# Designing an antibody Fv against a Rieske (2Fe-2S) protein

Target, a Rieske (2Fe-2S) protein from Bacteroidota: MYADNLQNWNLVFNSTAELKKSLIENKTGKRQIQDKWICFLFYNEKLYAFEEMCPHQQKSLLGAQCINGDIVCPFHQYKFNLQTGCGHDLSLQTYPIKKESDRYYIQLF

Starting Fv, numbered sequentially along each chain: VH: EVKLQESGGGLVQPGGSMKLSCVASGFDSDSYIMSWVRQSPEKGLEWVAEIIYVGDESATHYAESVKGKFIISRDDSKSRLYLQMNSLRAEDTGIYYCVLRILEFEPNTYWGQGTSVTVSS VL: DIQLTQSPAFMAASPGEKVTITCSVSSSISSGSLHWYQQKSETSPKPWIYGTDVLESGVPVRFSGSGSGTSYSLTISSMEAEDAATYYCQQSYDNVLTFGGGTKLEIK

A model of the two together, with the target as the first chain:
């Protein structure tokens, strides 16, 4: 049990079962963590996290999907690489995820 | 309590048109997917179309089999979903279900009771 | 499109009997994208098992799901009369949602 997170690691899911009940596979959902809205995407057995607002027009990425390795904005088809957040000369802020003992954590700055 | 109620089905001749509607109530979210799924003895369950909403933004997607024939839409009150079906053929016969999936955490899937569409001479 | 093939198409089971229904997928998908529905006569399909192995609310614990890649199954550990229904698998791995053809399960 983590009593303190001095490295900005925050628990987001207590188990893979909880994660599966919280997110639609390959559809972005969101949760507020430390006053930031974070989008989460569960795809191909991995959890990804990134800022909610698309840098193109500051539109929400809620509901976005991974298509051919890219996060695709559902409203204007802008693409960002799922691993790096880079695309179209823009950069989407991504956040590290780690899984320990079937628990999922996110690192915020 | 979430409720979905379809209407607008019936008998239509090949080449004809029909507009289905679905009234949705009992949920409090501006971020969700509404879909039409049809069921027939020949093809079983088949996804037809969806419209995704996030706040004031929307996007539509269609199965290849109905592109250019069907149009999914929602009225301005956000309570009523439509499926305009054009150039109908016998293979479009089936029960059409309205389906709601909420995008926030703990998503649930809700199905209406269905409305029957028969395309026959 | 990703094709789902269910087997068997029809079966009957006695009370207490173990039942296994399979779903074969034409190409590998993630286990979080395979779902099961139960449909009884004259009603709409009901979500039953989500993400291969997570039971929906109200589903009896005698139901379970398993699988990975291209092979998935739904199991009833001890058949009861109320379990007679048609069961469908469904994938959500890509943008084209597809369903299996269904397995009609009857009580003997």
């Amino acid at each position: 049990m983590y009593a303190d997170n001095l490295q900005n690691w925050n628990l987001v899911f207590n188990s893979t079962a909880e994660l599966k009940k919280s997110l639609i596979e390959n559809k972005t959902g969101k949760r507020q963590i430390q006053d930031k809205w974070i989008c989460f995407l569960f795809y191909n057995e991995k959890l990804y996290a990134f800022e909610e607002m698309c840098p193109h027009q500051q539109k929400s990425l809620l509901g976005a999907q991974c298509i051919n390795g890219d996060i695709v904005c559902p409203f204007h088809q802008y693409k960002f690489n799922l691993q790096t957040g880079c695309g179209h000369d823009l950069s989407l802020q991504t956040y590290p995820i780690k899984k320990e003992s079937d628990r999922y954590y996110i690192q915020l700055f | 309590e979430v409720k979905l109620q379809e209407s607008g089905g019936g008998l239509v001749q090949p080449g004809g048109s029909m507009k289905l509607s679905c009234v949705a109530s009992g949920f409090d979210s501006d971020s969700y997917i509404m879909s039409w799924v049809r069921q027939s003895p020949e093809k079983g369950l088949e996804w037809v179309a969806e419209i995704i909403y996030v706040g004031d933004e929307s996007a539509t997607h269609y199965a290849e089999s109905v592109k250019g024939k069907f149009i999914i839409s929602r009225d301005d009150s956000k309570s009523r979903l439509y499926l305009q079906m054009n150039s109908l053929r016998a293979e479009d016969t089936g029960i059409y279900y309205c389906v709601l999936r909420i995008l926030e955490f703990e998503p649930n899937t809700y199905w209406g009771q269905g409305t029957s569409v028969t395309v026959s001479s | 499109d990703i094709q789902l093939t269910q087997s068997p198409a029809f079966m009957a089971a006695s009370p207490g009997e173990k039942v296994t229904i399979t779903c074969s997928v034409s190409s590998s998908i993630s286990s979080g994208s395979l779902h099961w529905y139960q449909q009884k006569s004259e009603t709409s399909p009901k979500p039953w098992i989500y993400g291969t192995d997570v039971l929906e609310s109200g589903v009896p614990v005698r139901f379970s799901g398993s699988g990975s890649g291209t092979s998935y199954s739904l199991t009833i550990s001890s058949m009861e009369a109320e379990d007679a229904a048609t069961y469908y698998c469904q994938q959500s791995y890509d943008n084209v949602l597809t369903f299996g053809g269904g397995t009609k399960l009857e009580i003997k």

All structures and binding effects here are model predictions, and experiments might show otherwise.

## Mutant 1

Q: What do light S33Y (CDR-L1) and light Y50W (framework) do to the parent sequence, the best design so far?

A: They are expected to hurt and are dropped. In the parent, Ser33 rests against target Glu25, while Tyr50 packs on target Lys20 and hydrogen-bonds to the Leu23 backbone. Larger rings may crowd this patch, but the mutant cannot be placed reliably.

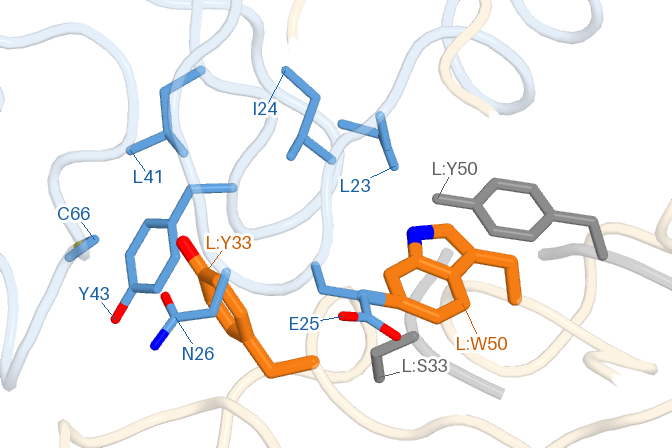
Light S33Y and Y50W near target Leu23, Ile24 and Glu25, with old side chains gray, new ones orange and target residues blue. Here and below, any dashes link polar atoms that lie close in one sampled model; only those that persist from model to model count as bonds in the text.

## Mutant 2

Q: How does heavy S31T, in CDR-H1, fare?

A: It is predicted to destabilize the complex, so serine stays. Ser31 only grazes target Leu62, and the mutant's pose is uncertain, leaving the cost of an added methyl unexplained.

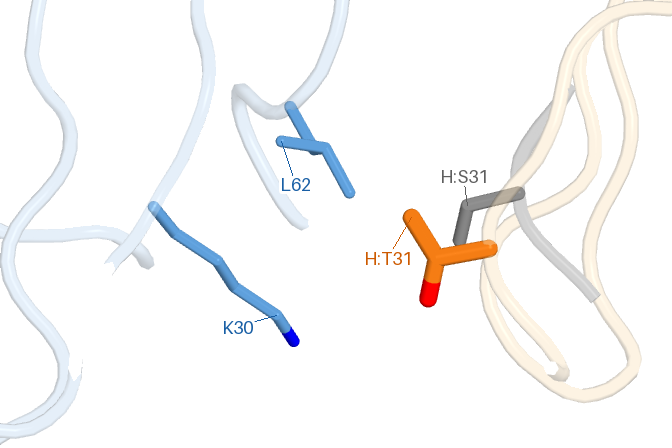
Heavy S31T with target Lys30 and Leu62.

## Mutant 3

Q: What follows from light G32N, in CDR-L1?

A: This mutation is expected to hurt and is discarded. Gly32 brushes target Lys20, Glu25 and Glu45. With no dependable model of the mutant, one can only infer that a side chain fits poorly here.

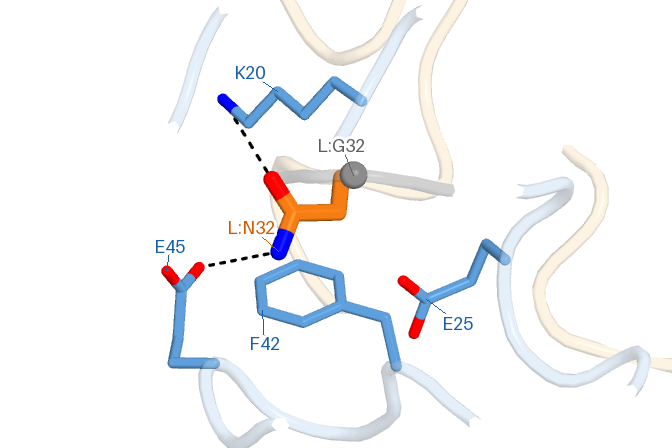
Light G32N among target Lys20, Glu25, Phe42 and Glu45.

## Mutant 4

Q: What is the effect of heavy I33V, in CDR-H1?

A: Valine is predicted to destabilize the complex, and the parent stands. Ile33 packs against target Lys27. A shorter side chain may cover that lysine less well, though its placement is unresolved.

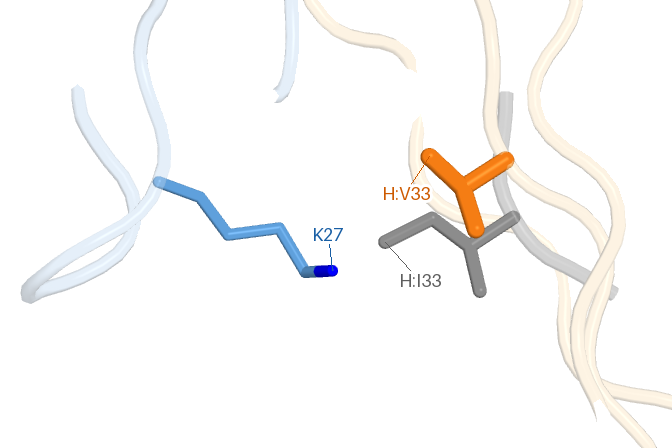
Heavy I33V beside target Lys27.

## Mutant 5

Q: What does heavy E106G do in CDR-H3?

A: It is expected to help and enters the parent sequence. Glu106 barely reaches target Lys21 and Ser22; glycine also skims Leu23 and Ile24, while heavy Phe105 loses its packing on target Arg31. Removing the side chain may let the loop lie closer to the target.

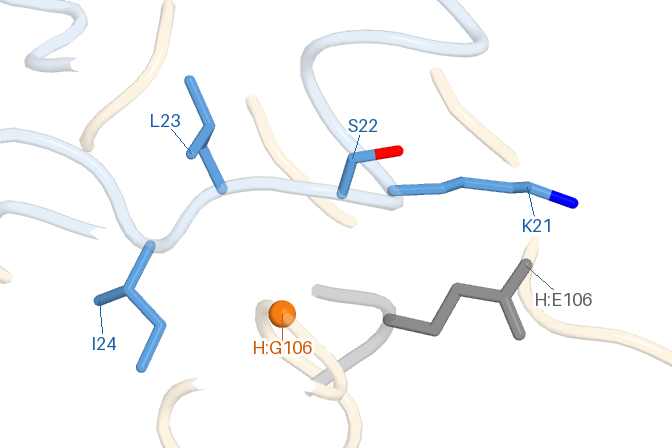
Heavy E106G along target Lys21, Ser22, Leu23 and Ile24.

## Mutant 6

Q: How does light N95L, in CDR-L3, compare?

A: Leucine is expected to hurt and is rejected. Asn95 hydrogen-bonds to target Gln65, which a hydrocarbon side chain cannot do. That is a plausible cause, although no clear pose emerges.

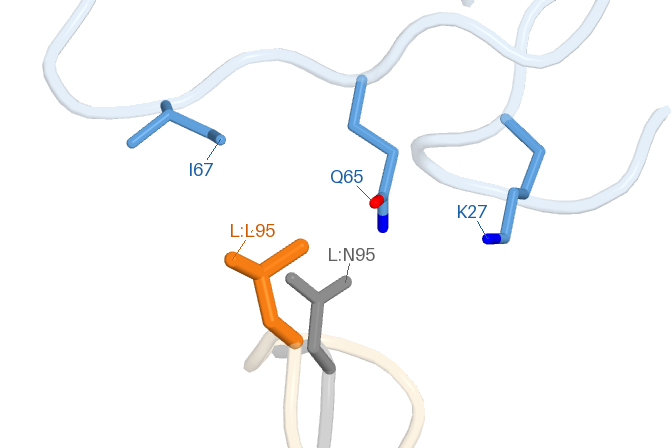
Light N95L near target Lys27, Gln65 and Ile67.

## Mutant 7

Q: What happens with heavy V54T (CDR-H2) and heavy L103Y (CDR-H3)?

A: Together they are predicted to destabilize the complex, and neither is kept. Val54 and Leu103 both pack on target Leu62, and Val54 also on Phe75. Hydroxyl groups may suit this greasy patch poorly, but the new contacts are unknown.

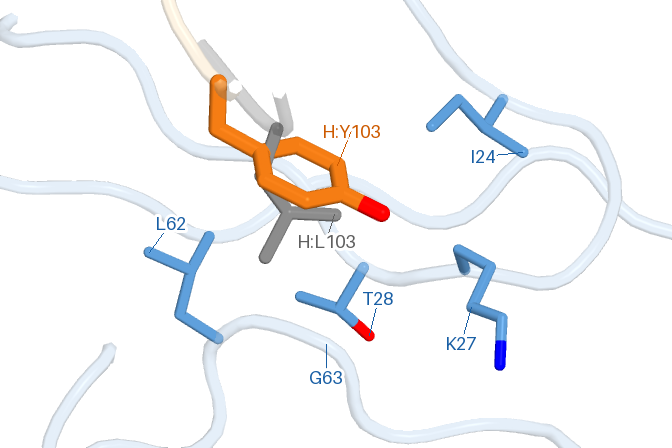
Heavy L103Y, laid onto the earlier design's pose, near target Lys27, Thr28 and Leu62.

## Mutant 8

Q: What about heavy V54W with light S31G (CDR-L1)?

A: The pair is expected to hurt badly and is set aside. Tryptophan may be too bulky for valine's place against target Leu62 and Phe75, and glycine lacks the hydroxyl that Ser31 bonds to target Glu45. The pose is unreliable, and either mutation could be responsible.

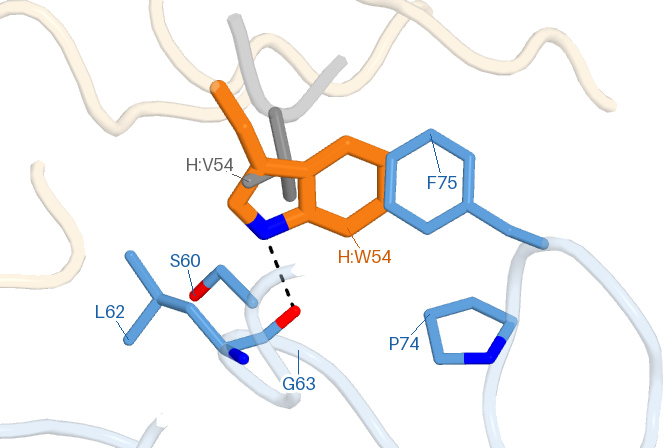
Heavy V54W near target Leu62, Pro74 and Phe75.

## Mutant 9

Q: How do heavy R101Y (CDR-H3) and light S30N (CDR-L1) fare?

A: They are predicted to stabilize the complex greatly, and both join the parent sequence. Tyr101 packs on target Ile24 as arginine did, perhaps suiting it better without a charge. Asn30 keeps serine's hydrogen bond to target Glu25 and packing on Asn44, and adds Tyr43. The gain belongs to the pair and survives several losses, including heavy Glu50's salt bridge to target Lys27.

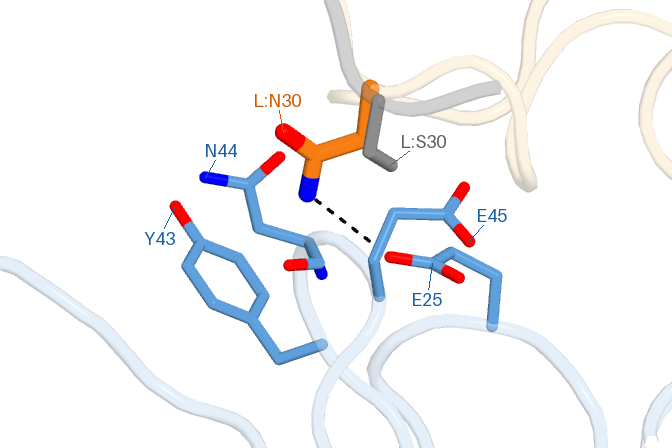
Light S30N with target Glu25, Tyr43, Asn44 and Glu45.

## Mutant 10

Q: What does heavy E104K do in CDR-H3?

A: It is expected to hurt, so glutamate remains. Glu104 lightly touches target Ser22 and Lys30, whereas lysine reaches only Ser22. Losing an attraction to Lys30 may outweigh light Asn30's new packing on target Glu25.

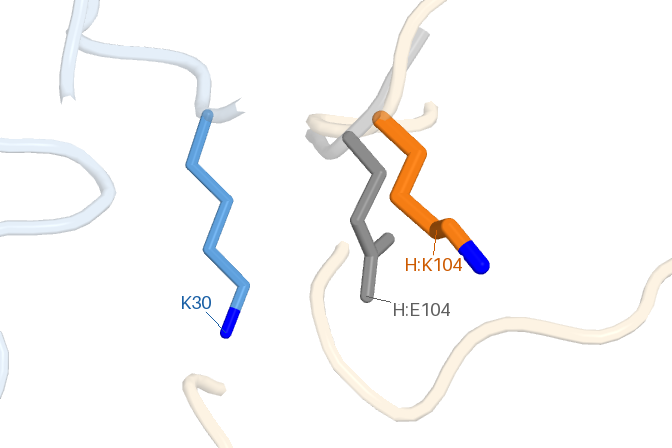
Heavy E104K beside target Lys30.

## Mutant 11

Q: What follows from heavy E104S with light L55T (CDR-L2)?

A: A large destabilization is predicted, and both are dropped. Ser104 also loses touch with target Lys30, again suggesting that the negative charge matters. Thr55 grazes target Lys21 just as leucine does. These small changes do not explain the size of the loss.

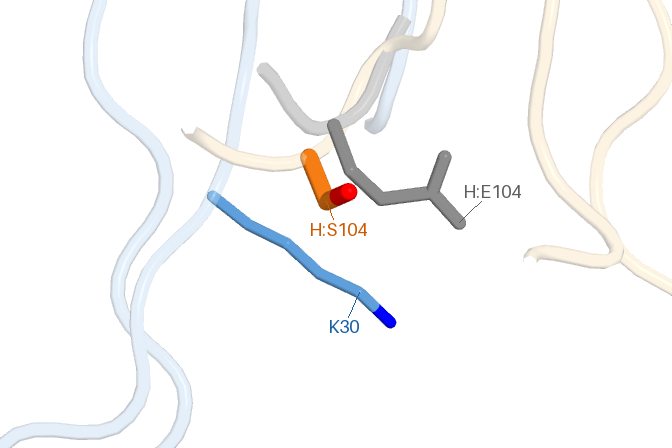
Heavy E104S beside target Lys30.

## Mutant 12

Q: How do heavy F105L (CDR-H3) and light Y93R (CDR-L3) compare?

A: They are expected to help and are carried forward. In the current parent, Phe105 packs only on target Arg31. Leu105 adds target Phe13, Leu23, Gly29, Lys30 and Phe40, and bonds backbone to backbone with Lys30. Heavy Tyr101, Leu103 and Asn108 gain hydrogen bonds to the target backbone, while light Tyr50 loses one. Arg93 trades a faint touch on target Tyr43 for equally faint ones on Asn26 and Gln65. Leucine probably seats the loop better, though it is not tested alone.

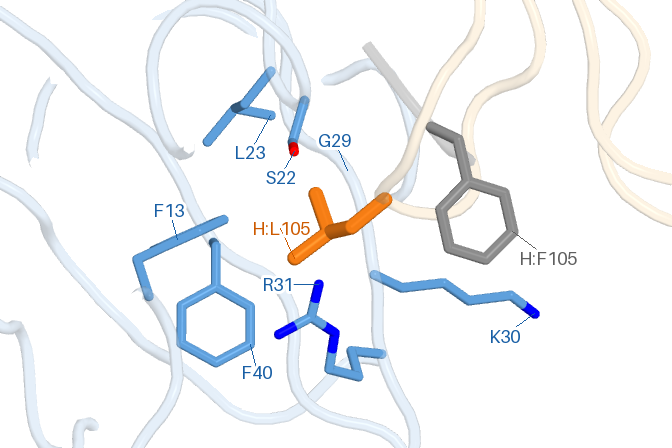
Heavy F105L among target Phe13, Leu23, Lys30, Arg31 and Phe40.

## Mutant 13

Q: What do light L55S and E56D do in CDR-L2?

A: The pair is predicted to stabilize the complex and enters the parent sequence. Both new residues only skim target Lys21, and Leu55's backbone bond to it disappears, as does heavy Leu105's packing on target Lys30. Light Ser33, however, gains backbone and side-chain hydrogen bonds to target Glu25, so the benefit may be indirect.

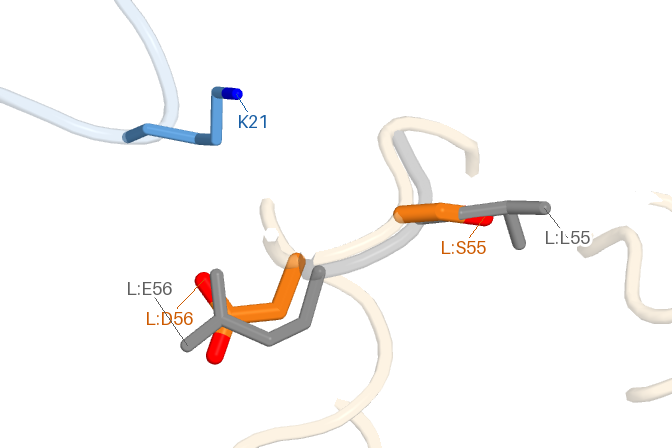
Light L55S and E56D near target Lys21.

## Mutant 14

Q: What happens with light N30Q and light S55V?

A: They are expected to hurt considerably, and the parent is retained. Gln30 still packs on target Glu25 but loses asparagine's hydrogen bond to it and the packing on Asn44. Val55, like serine, hardly touches target Lys21. Backbone bonds from light Ser33 to target Glu25 and heavy Gly106 to target Ser22 also vanish, suggesting a wider shift.

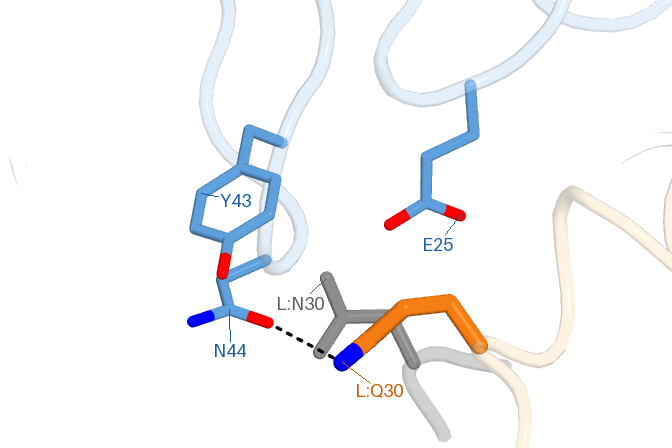
Light N30Q with target Glu25, Tyr43 and Asn44.

## Mutant 15

Q: How does heavy L105W fare alongside light N30Q?

A: This combination is predicted to destabilize the complex severely and is discarded. Trp105 holds none of leucine's contacts steadily, and heavy Tyr101, Leu103 and Gly106 lose their bonds to the target backbone. The indole is probably too large. Gln30 may contribute too, as it hydrogen-bonds to target Asn44 instead of Glu25.

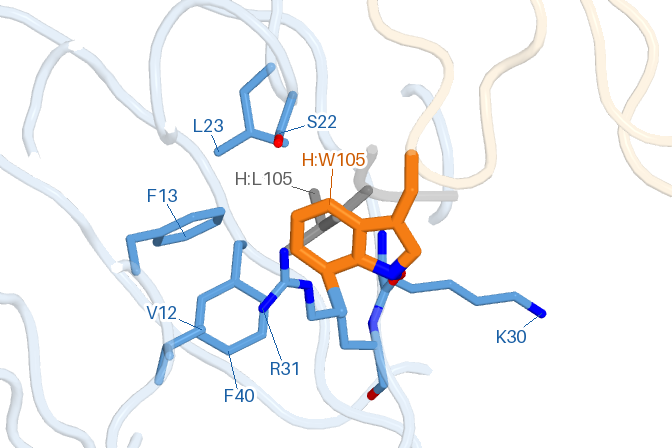
Heavy L105W near target Phe13, Leu23, Arg31 and Phe40.

## Mutant 16

Q: What is the effect of light G32P with light Y50D?

A: Both are dropped, as the pair is expected to hurt. Pro32 packs on target Lys20, Glu25, Phe42 and Glu45, but lacks an amide hydrogen, and the backbone bonds from light positions 32 and 33 to Glu25 disappear. Asp50 barely meets target Lys20 and Lys21, where tyrosine packs; opposite charge seems a poor substitute for the ring.

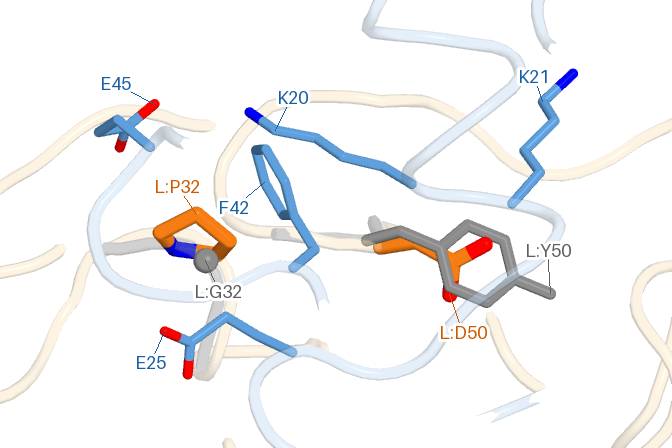
Light G32P and Y50D with target Lys20, Lys21, Glu25, Phe42 and Glu45.

## Mutant 17

Q: What does heavy L103G do?

A: It is predicted to destabilize the complex strongly, so leucine stays. Glycine keeps the backbone bond to target Lys30 but gives up packing on Leu62, and heavy Leu105 slips off target Leu23 and Gly29. New polar contacts, including heavy Glu50's salt bridge to target Lys27, apparently cannot compensate.

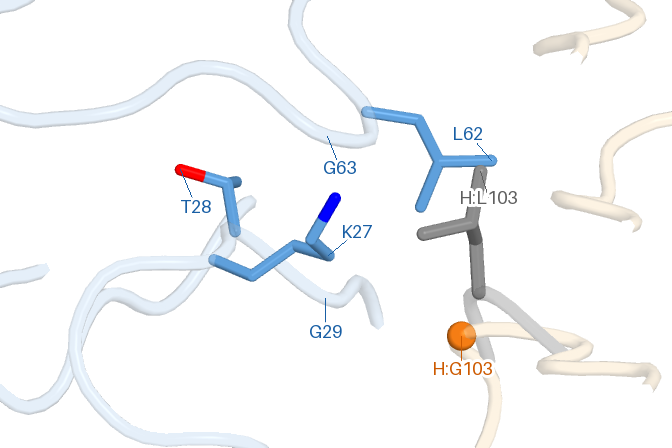
Heavy L103G near target Gly29, Leu62 and Gly63.

## What the target wants

The best design is mutant 13, carrying heavy R101Y, F105L and E106G and light S30N, L55S, E56D and Y93R. Its modelled interface is confident, and it is predicted to be far better than the start.

Final sequence: VH: EVKLQESGGGLVQPGGSMKLSCVASGFDSDSYIMSWVRQSPEKGLEWVAEIIYVGDESATHYAESVKGKFIISRDDSKSRLYLQMNSLRAEDTGIYYCVLYILELGPNTYWGQGTSVTVSS VL: DIQLTQSPAFMAASPGEKVTITCSVSSSINSGSLHWYQQKSETSPKPWIYGTDVSDSGVPVRFSGSGSGTSYSLTISSMEAEDAATYYCQQSRDNVLTFGGGTKLEIK

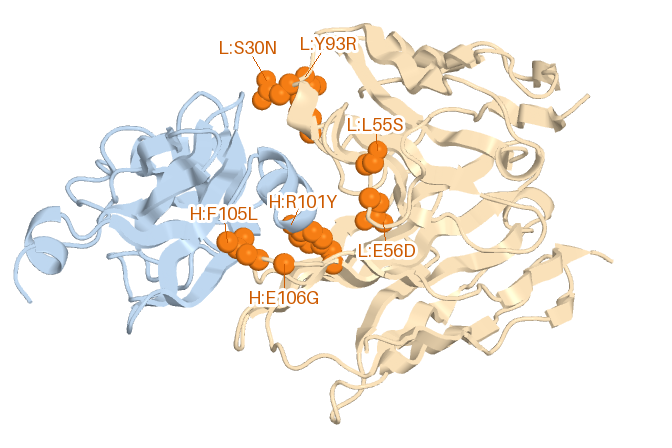
The final complex, target pale blue and binder pale orange, with side chains that differ from the start as orange spheres.

The predictions favor a CDR-H3 that hydrogen-bonds to the target backbone at Ser22, Ile24 and Lys30. In the heavy chain, they favor tyrosine at 101 against target Ile24, glutamate at 104 beside Lys30, leucine at 105 against Phe13, Leu23 and Phe40, and glycine at 106. Heavy Val54 and Leu103 supply aliphatic cover for target Leu62, while heavy Ile33 packs on target Lys27.

In the light chain, they favor compact hydrogen-bonding residues around target Glu25: Asn30, Gly32 and Ser33. Light Tyr50 packs on target Lys20 and Lys21. Salt bridges from light Asp53 to target Lys20 and heavy Glu57 to target Lys59 persist, though neither is tested.

The predictions disfavor shrinking heavy Ile33 or Leu103, reversing the charge at heavy 104, and replacing light Gly32 or Asn95 with the residues tried. On evidence from paired mutations only, they also argue against tryptophan at heavy 54, heavy 105 or light 50, and glutamine at light 30.